Biochemist: The target is a STAS domain-containing protein from Streptomyces: MEDQWPAQLENCRVACPAGELDLATTLDFATLLRGTAPAAGADWLIVDLSRVTFMDCSPLRDLCTAWNRSRATGRWTRVVYDQAQIGRLLRLTSLQEQFPRYASIDDAWHEHDIGTAA

The starting design is a 68-residue minibinder: LNVDDPEERRAFLLSADVLSVRPDSPDPERPTVDVRGRHRGREVALTLEGVSSSEDLVRQILAALAAQ

Backbone model:
């Protein structure tokens, strides 16, 4: 796409949780998603779930909070996952359109360039 | 709760009163959904089979709560 990829990626946070995401870990997950922004006001966030071994619906509230925060500034939160169980969870909670599947961090980053300009 | 409204279904499933919805499939031919939490002061602990959609999920949860 454009040569701004490295600069925009520096303004993009990448959160890589691992293990089980459930009610017992939701505060740690929320802290991870809120984390240190690479720049003030930057809310482009990629959440890489590829190392997550189990996920229930409790961390979805944290994902939705992050998504809303990104949207409030014209930015995005995108998720990376390969597990069928995560896809099923998102379908059963009607979040599949809000969090479409990206196969990799690179795929999640490229999709912001597909003409949305907004 | 209007089960036909997808926004109300999502709000119900993500509310603080329904704390954990876990799709679990130890048998891939018979997937289950475990629901745990609290709804209107009542504890919820359900294992549901044959759940295919969020509408079906919410409808089964409500039916189980009404049976109590």
């Amino acid at each position: 796409m454009e040569d701004q990829w490295p600069a925009q990626l520096e303004n993009c946070r990448v959160a890589c949780p691992a293990g089980e995401l459930d009610l017992a870990t939701t505060l740690d997950f929320a802290t991870l998603l809120r984390g240190t922004a690479p720049a003030a006001g930057a809310d482009w966030l990629i959440v890489d779930l590829s190392r997550v071994t189990f996920m229930d619906c409790s961390p979805l509230r944290d994902l939705c909070t992050a998504w809303n925060r990104s949207r409030a500034t014209g930015r995005w939160t995108r998720v990376v996952y390969d597990q069928a169980q995560i896809g099923r969870l998102l379908r059963l909670t009607s979040l599949q359109e809000q969090f479409p599947r990206y196969a990799s961090i690179d795929d999640a980053w490229h999709e912001h360039d597909i003409g949305t300009a907004a | 709760l209007n089960v036909d409204d997808p926004e109300e279904r999502r709000a119900f499933l993500l509310s603080a009163d329904v704390l954990s919805v876990r799709p679990d499939s130890p048998d891939p031919e018979r997937p289950t959904v475990d629901v745990r939490g609290r709804h209107r002061g009542r504890e919820v602990a359900l294992t549901l089979e044959g759940v295919s959609s969020s509408e079906d999920l919410v409808r089964q949860i409500l039916a189980a709560l009404a049976a109590q």

How does it sit?

Structural biologist: The structures and binding effects, however plausible, are computed predictions, not measurements. The binder's first helix lies against target L60, R61 and T93 to L95. Its first strand pairs with the backbone of target C57, while its loops and second helix reach the target stretch from Q85 to S94.

Biochemist: Binder V21 makes that backbone pairing and rests against target C57. If the design acquires V21→R, which way does binding move?

Structural biologist: Downward, most likely. No reliable pose emerges, so I can only infer that a long, charged side chain fits this spot poorly.

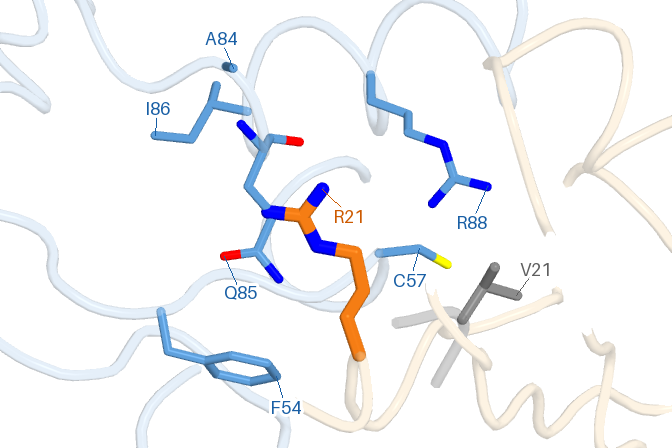
V21→R overlaid on the earlier pose, with the old side chain gray, the new one orange and target residues, including C57, Q85 and R88, blue. Only one of the repeated predictions is pictured each time, with dashes for its possible hydrogen bonds; the text follows the consensus of the predictions, so the two can differ.

Biochemist: Binder L14 contacts target L60 and hydrogen-bonds through its backbone to R61. Binder R22 lies against target F54 and D56, and binder S53 grazes target R91 and L92. Does L14→M/R22→N/S53→L leave binding unchanged?

Structural biologist: No, predicted binding goes down. The pose is uncertain, and no single replacement can be blamed.

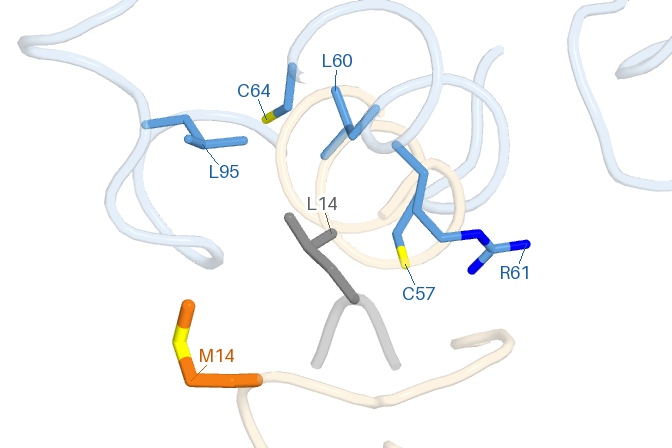
L14→M overlaid on the earlier pose, near target L60, R61 and C64.

Biochemist: Next to L14, binder S15 brushes target R61, while binder P31 leans on target R88. Should L14→K/S15→T/P31→A keep, gain or lose binding?

Structural biologist: It is likely to lose binding, again without a dependable pose. A charge beside the target's nonpolar L60 may be costly, but this mutant doesn't isolate it.

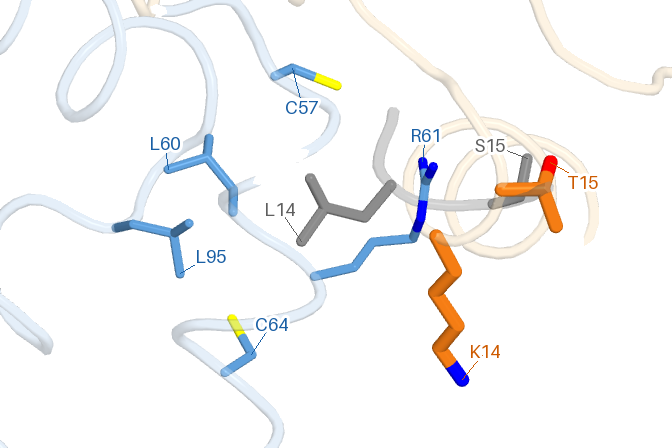
L14→K/S15→T overlaid on the earlier pose, near target L60 and R61.

Biochemist: What does L14→I alone, beside target L60, do to the strength of the complex?

Structural biologist: Nothing notable is predicted. Isoleucine keeps leucine's contacts and also rests on target R61, which gains a salt bridge to binder D17. A similar hydrophobic side chain apparently serves equally well. We keep the starting design.

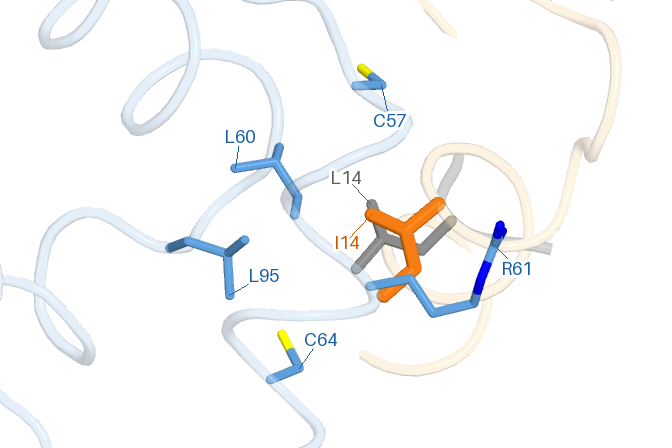
L14→I with target L60, R61 and C64.

Biochemist: Binder A16, in a loop, has no steady target contact. Would A16→L hurt how the binder sticks?

Structural biologist: No, it is predicted to help greatly, making this the best design so far. The L16 backbone hydrogen-bonds to target R61. Binder L19 takes over from V21 in pairing with and packing against target C57, and also touches target T93. Binder S20 loses its hydrogen bond to target D56. The strand seems to slide by two residues, so the benefit may be indirect.

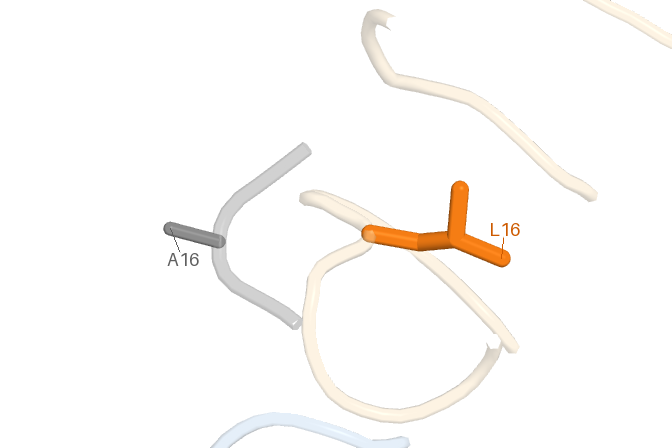
A16→L with the old binder overlaid on the new pose and no target residue close enough to draw.

Biochemist: In that design, binder R10 hydrogen-bonds to the target's S94 backbone and contacts L95. Binder D17 skims target L23, D56 and C57, and binder P23 rests on target Q85. What does R10→I/D17→F/P23→S do to binding?

Structural biologist: It sharply weakens predicted binding. I10 contacts target S94, F17 only grazes target C57, and S23 hydrogen-bonds to target Q85. Despite some gains elsewhere, binder L13 and L19 leave target T93, and binder L16 loses its bond to target R61. That combined disturbance may be responsible.

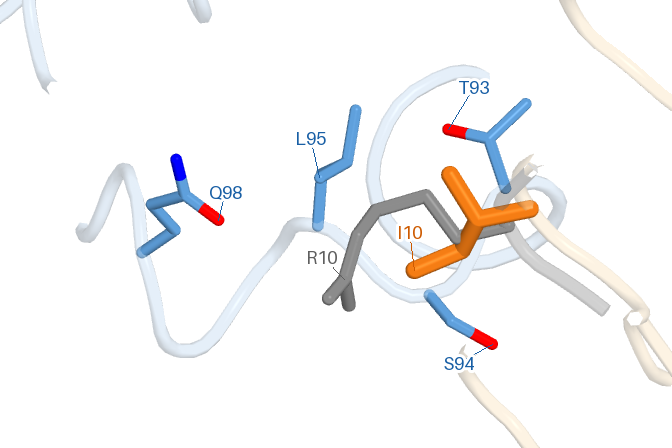
R10→I with target T93, S94 and L95.

Biochemist: Suppose the best design so far acquires just P23→D, against target Q85. Which way does binding move?

Structural biologist: Probably nowhere. Aspartate still rests on target Q85, suggesting that this contact doesn't need proline's ring.

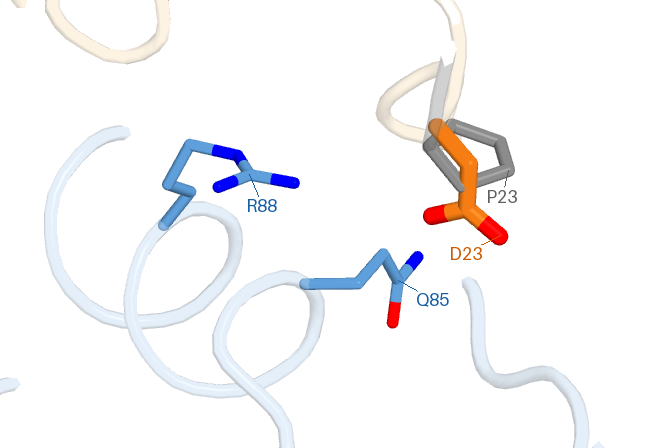
P23→D with target Q85 and R88.

Biochemist: Binder V21 now lies against target R88 and L89, its backbone bonded to Q85. Binder S25 has no steady contact, and binder P31 touches target R88. Does V21→I/S25→D/P31→V leave binding unchanged?

Structural biologist: No, computed binding falls steeply. I21 reaches target R88, L89 and L92, D25 stays clear, and V31 only brushes target R88 and L92. Binder L19 loses its backbone pairing with target C57, while binder S20 and V51 come off target D56 and L92, respectively. The loosened strand is a plausible cause, though which replacement loosens it is unclear.

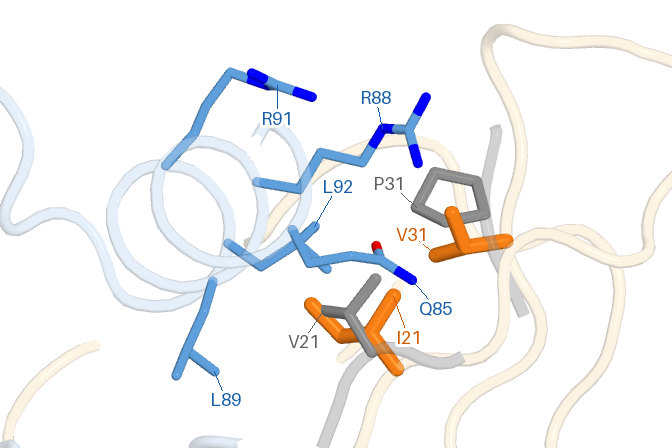
V21→I/P31→V with target R88, L89 and L92.

Biochemist: Binder V18 scarcely reaches target D56 and C57, and binder S20 contacts target F54 and D56. With V21 again starting against target R88 and L89, should V18→Y/S20→A/V21→I keep, gain or lose binding?

Structural biologist: It is likely to gain binding, and becomes the best design so far. Y18 and A20 both sit against target F54 and D56, and I21 against target R88, L89 and L92, although binder P31 leaves R88. Fuller packing along the strand probably helps, but the credit belongs to the set.

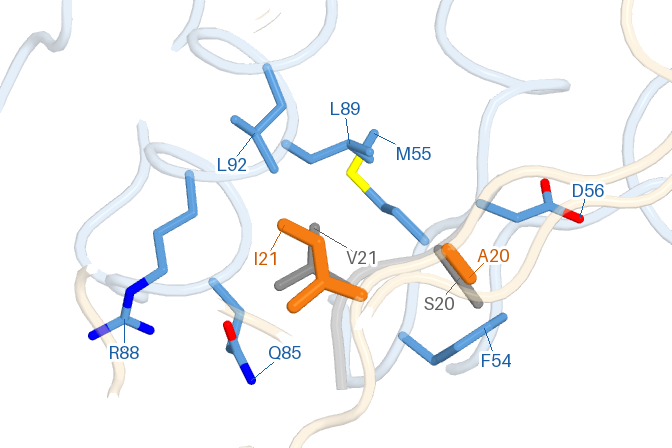
S20→A/V21→I with target F54, D56, L89 and L92.

Biochemist: With binder Y18 now covering target F54 and D56, what does Y18→A do to the strength of the complex?

Structural biologist: It weakens the modelled complex. Alanine merely skims target D56 and C57. Binder L14 picks up target L95, but binder L19 and A20 lose target T93 and D56, respectively. Position 18 seems to need a side chain with reach.

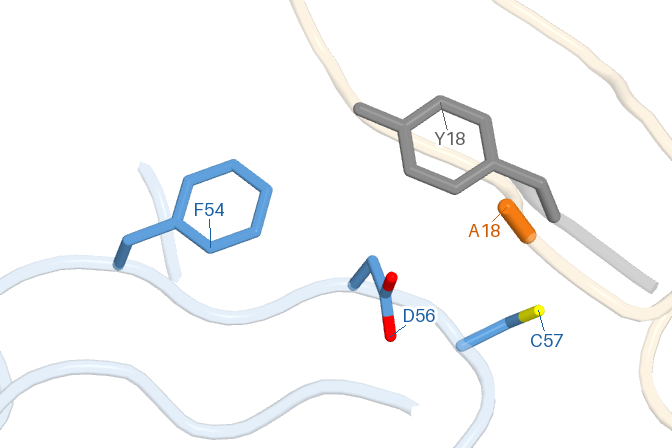
Y18→A with target F54, D56 and C57.

Biochemist: Binder E55, in the second helix, makes no lasting target contact. Would E55→R hurt?

Structural biologist: No, it likely has no real effect. Arginine finds no steady partner either, which presumably explains why reversing the charge matters so little.

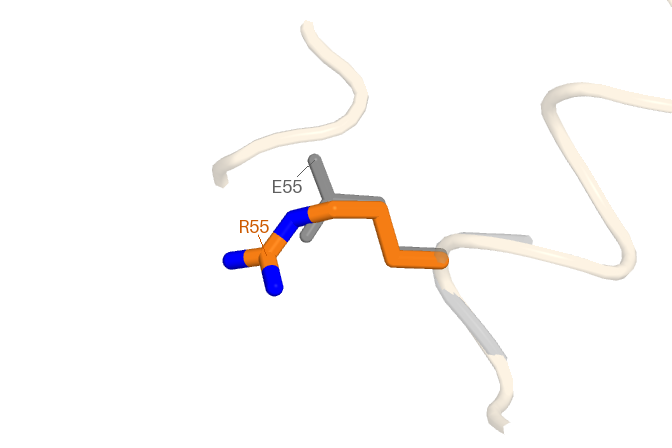
E55→R, with no target residue close enough to draw.

Biochemist: Binder P28, in a loop, hydrogen-bonds through its backbone to target R88. What does P28→D do to binding?

Structural biologist: Predicted binding holds steady. Aspartate lies against target R88 and forms a salt bridge with it, while its backbone bonds to target R91. Binder P31 regains target R88, and binder I21 loses target L92. The cost of stripping water from the charges may offset their attraction.

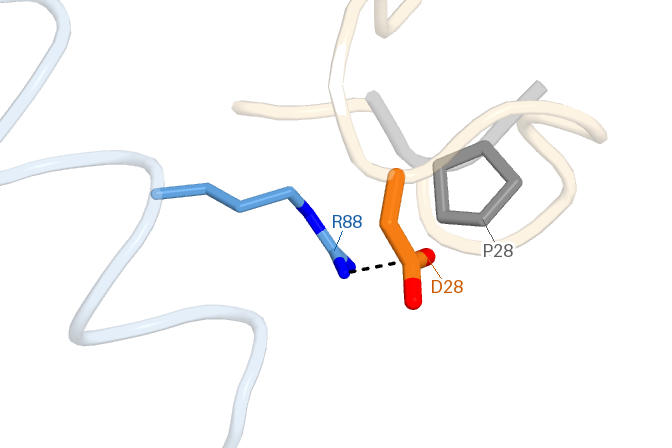
P28→D with target R88.

Biochemist: Binder R22 now just grazes target Q85. If the best design so far acquires R22→K, where does binding go?

Structural biologist: It probably stays flat. Lysine keeps the charge and the glancing contact, as suits a seemingly peripheral position. Binder L19 loses target T93 without evident cost.

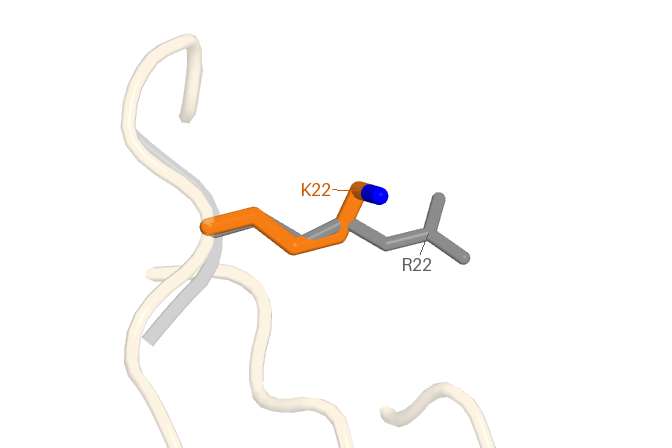
R22→K, with no target residue near enough to show.

Biochemist: Binder L19 pairs with the target's C57 backbone and nestles against C57 and T93. Does L19→F leave binding unchanged?

Structural biologist: No, a large drop is predicted. Phenylalanine keeps those contacts and adds target L89, while binder Y18 loses target F54. The contacts don't explain so large a loss; perhaps the rigid ring strains the fit.

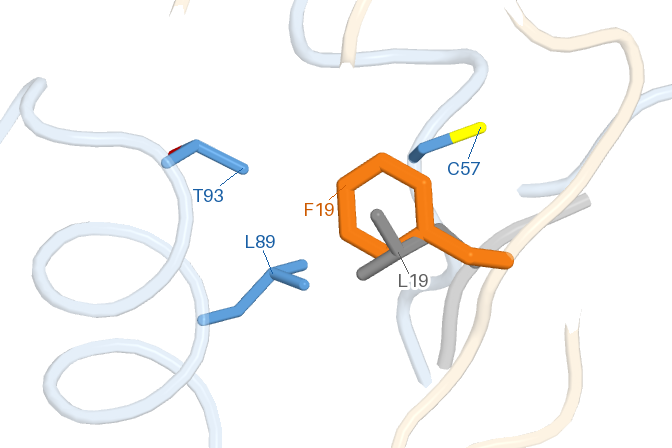
L19→F with target C57, L89 and T93.

Biochemist: Returning to binder Y18, against target F54 and D56, should Y18→H keep, gain or lose binding?

Structural biologist: It is likely to keep it. Histidine gives up target F54 but stays against D56 and hydrogen-bonds to it. Considering alanine's result, firm contact with target D56 may be what counts.

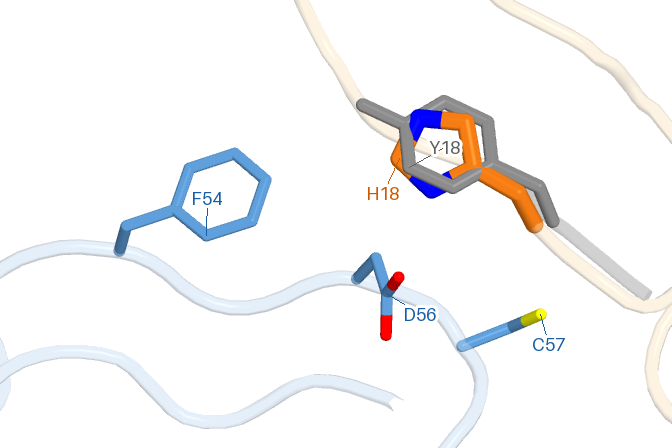
Y18→H with target F54, D56 and C57.

Biochemist: Binder R10 still bonds to the target's S94 backbone and touches L95. What does R10→A do to the strength of the complex?

Structural biologist: Nothing notable is expected. Alanine loses the hydrogen bond but still touches target L95, now joined by binder L14, while binder L19 leaves target T93. The arginine's bond appears dispensable.

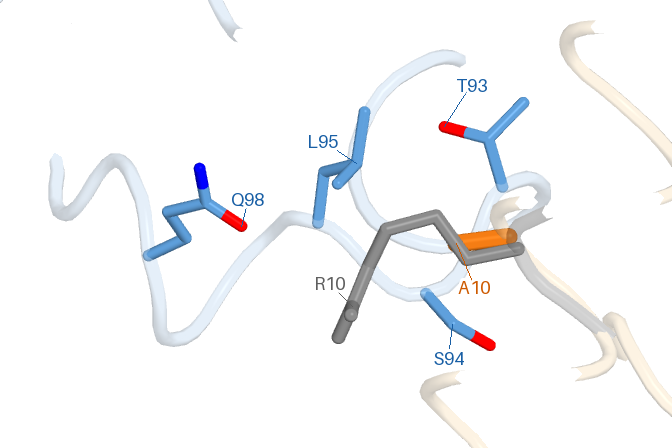
R10→A with target T93, S94 and L95.

Biochemist: Which design is best overall?

Structural biologist: The one carrying A16→L/V18→Y/S20→A/V21→I, with a confidently modelled interface and far better predicted binding than the start: LNVDDPEERRAFLLSLDYLAIRPDSPDPERPTVDVRGRHRGREVALTLEGVSSSEDLVRQILAALAAQ

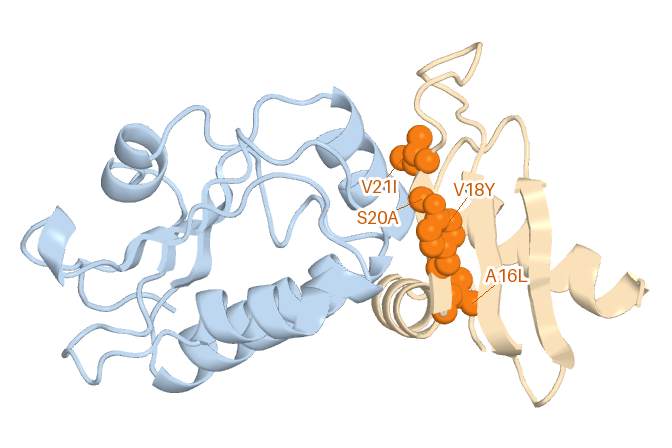
The final complex, with the target pale blue, the binder pale orange and side chains that differ from the start as orange spheres.

Biochemist: What does this target want from a binder?

Structural biologist: The predictions favor a strand paired with target C57 through binder L19, an arrangement that appears with leucine at binder position 16. Along that strand they favor tyrosine or histidine at 18 against target D56. Binder A20 against target F54 and D56, and binder I21 against target R88, L89 and L92, also fit, though neither is tested alone. The binder's helices complete the interface: L13 meets target T93, leucine or isoleucine at 14 meets target L60, and S54 meets target L92 and S94.

The single replacements at binder positions 10, 22, 23, 28 and 55 make little predicted difference, even with an added salt bridge. The predictions argue against alanine at binder position 18, phenylalanine at 19 and, at least in the starting arrangement, arginine at 21.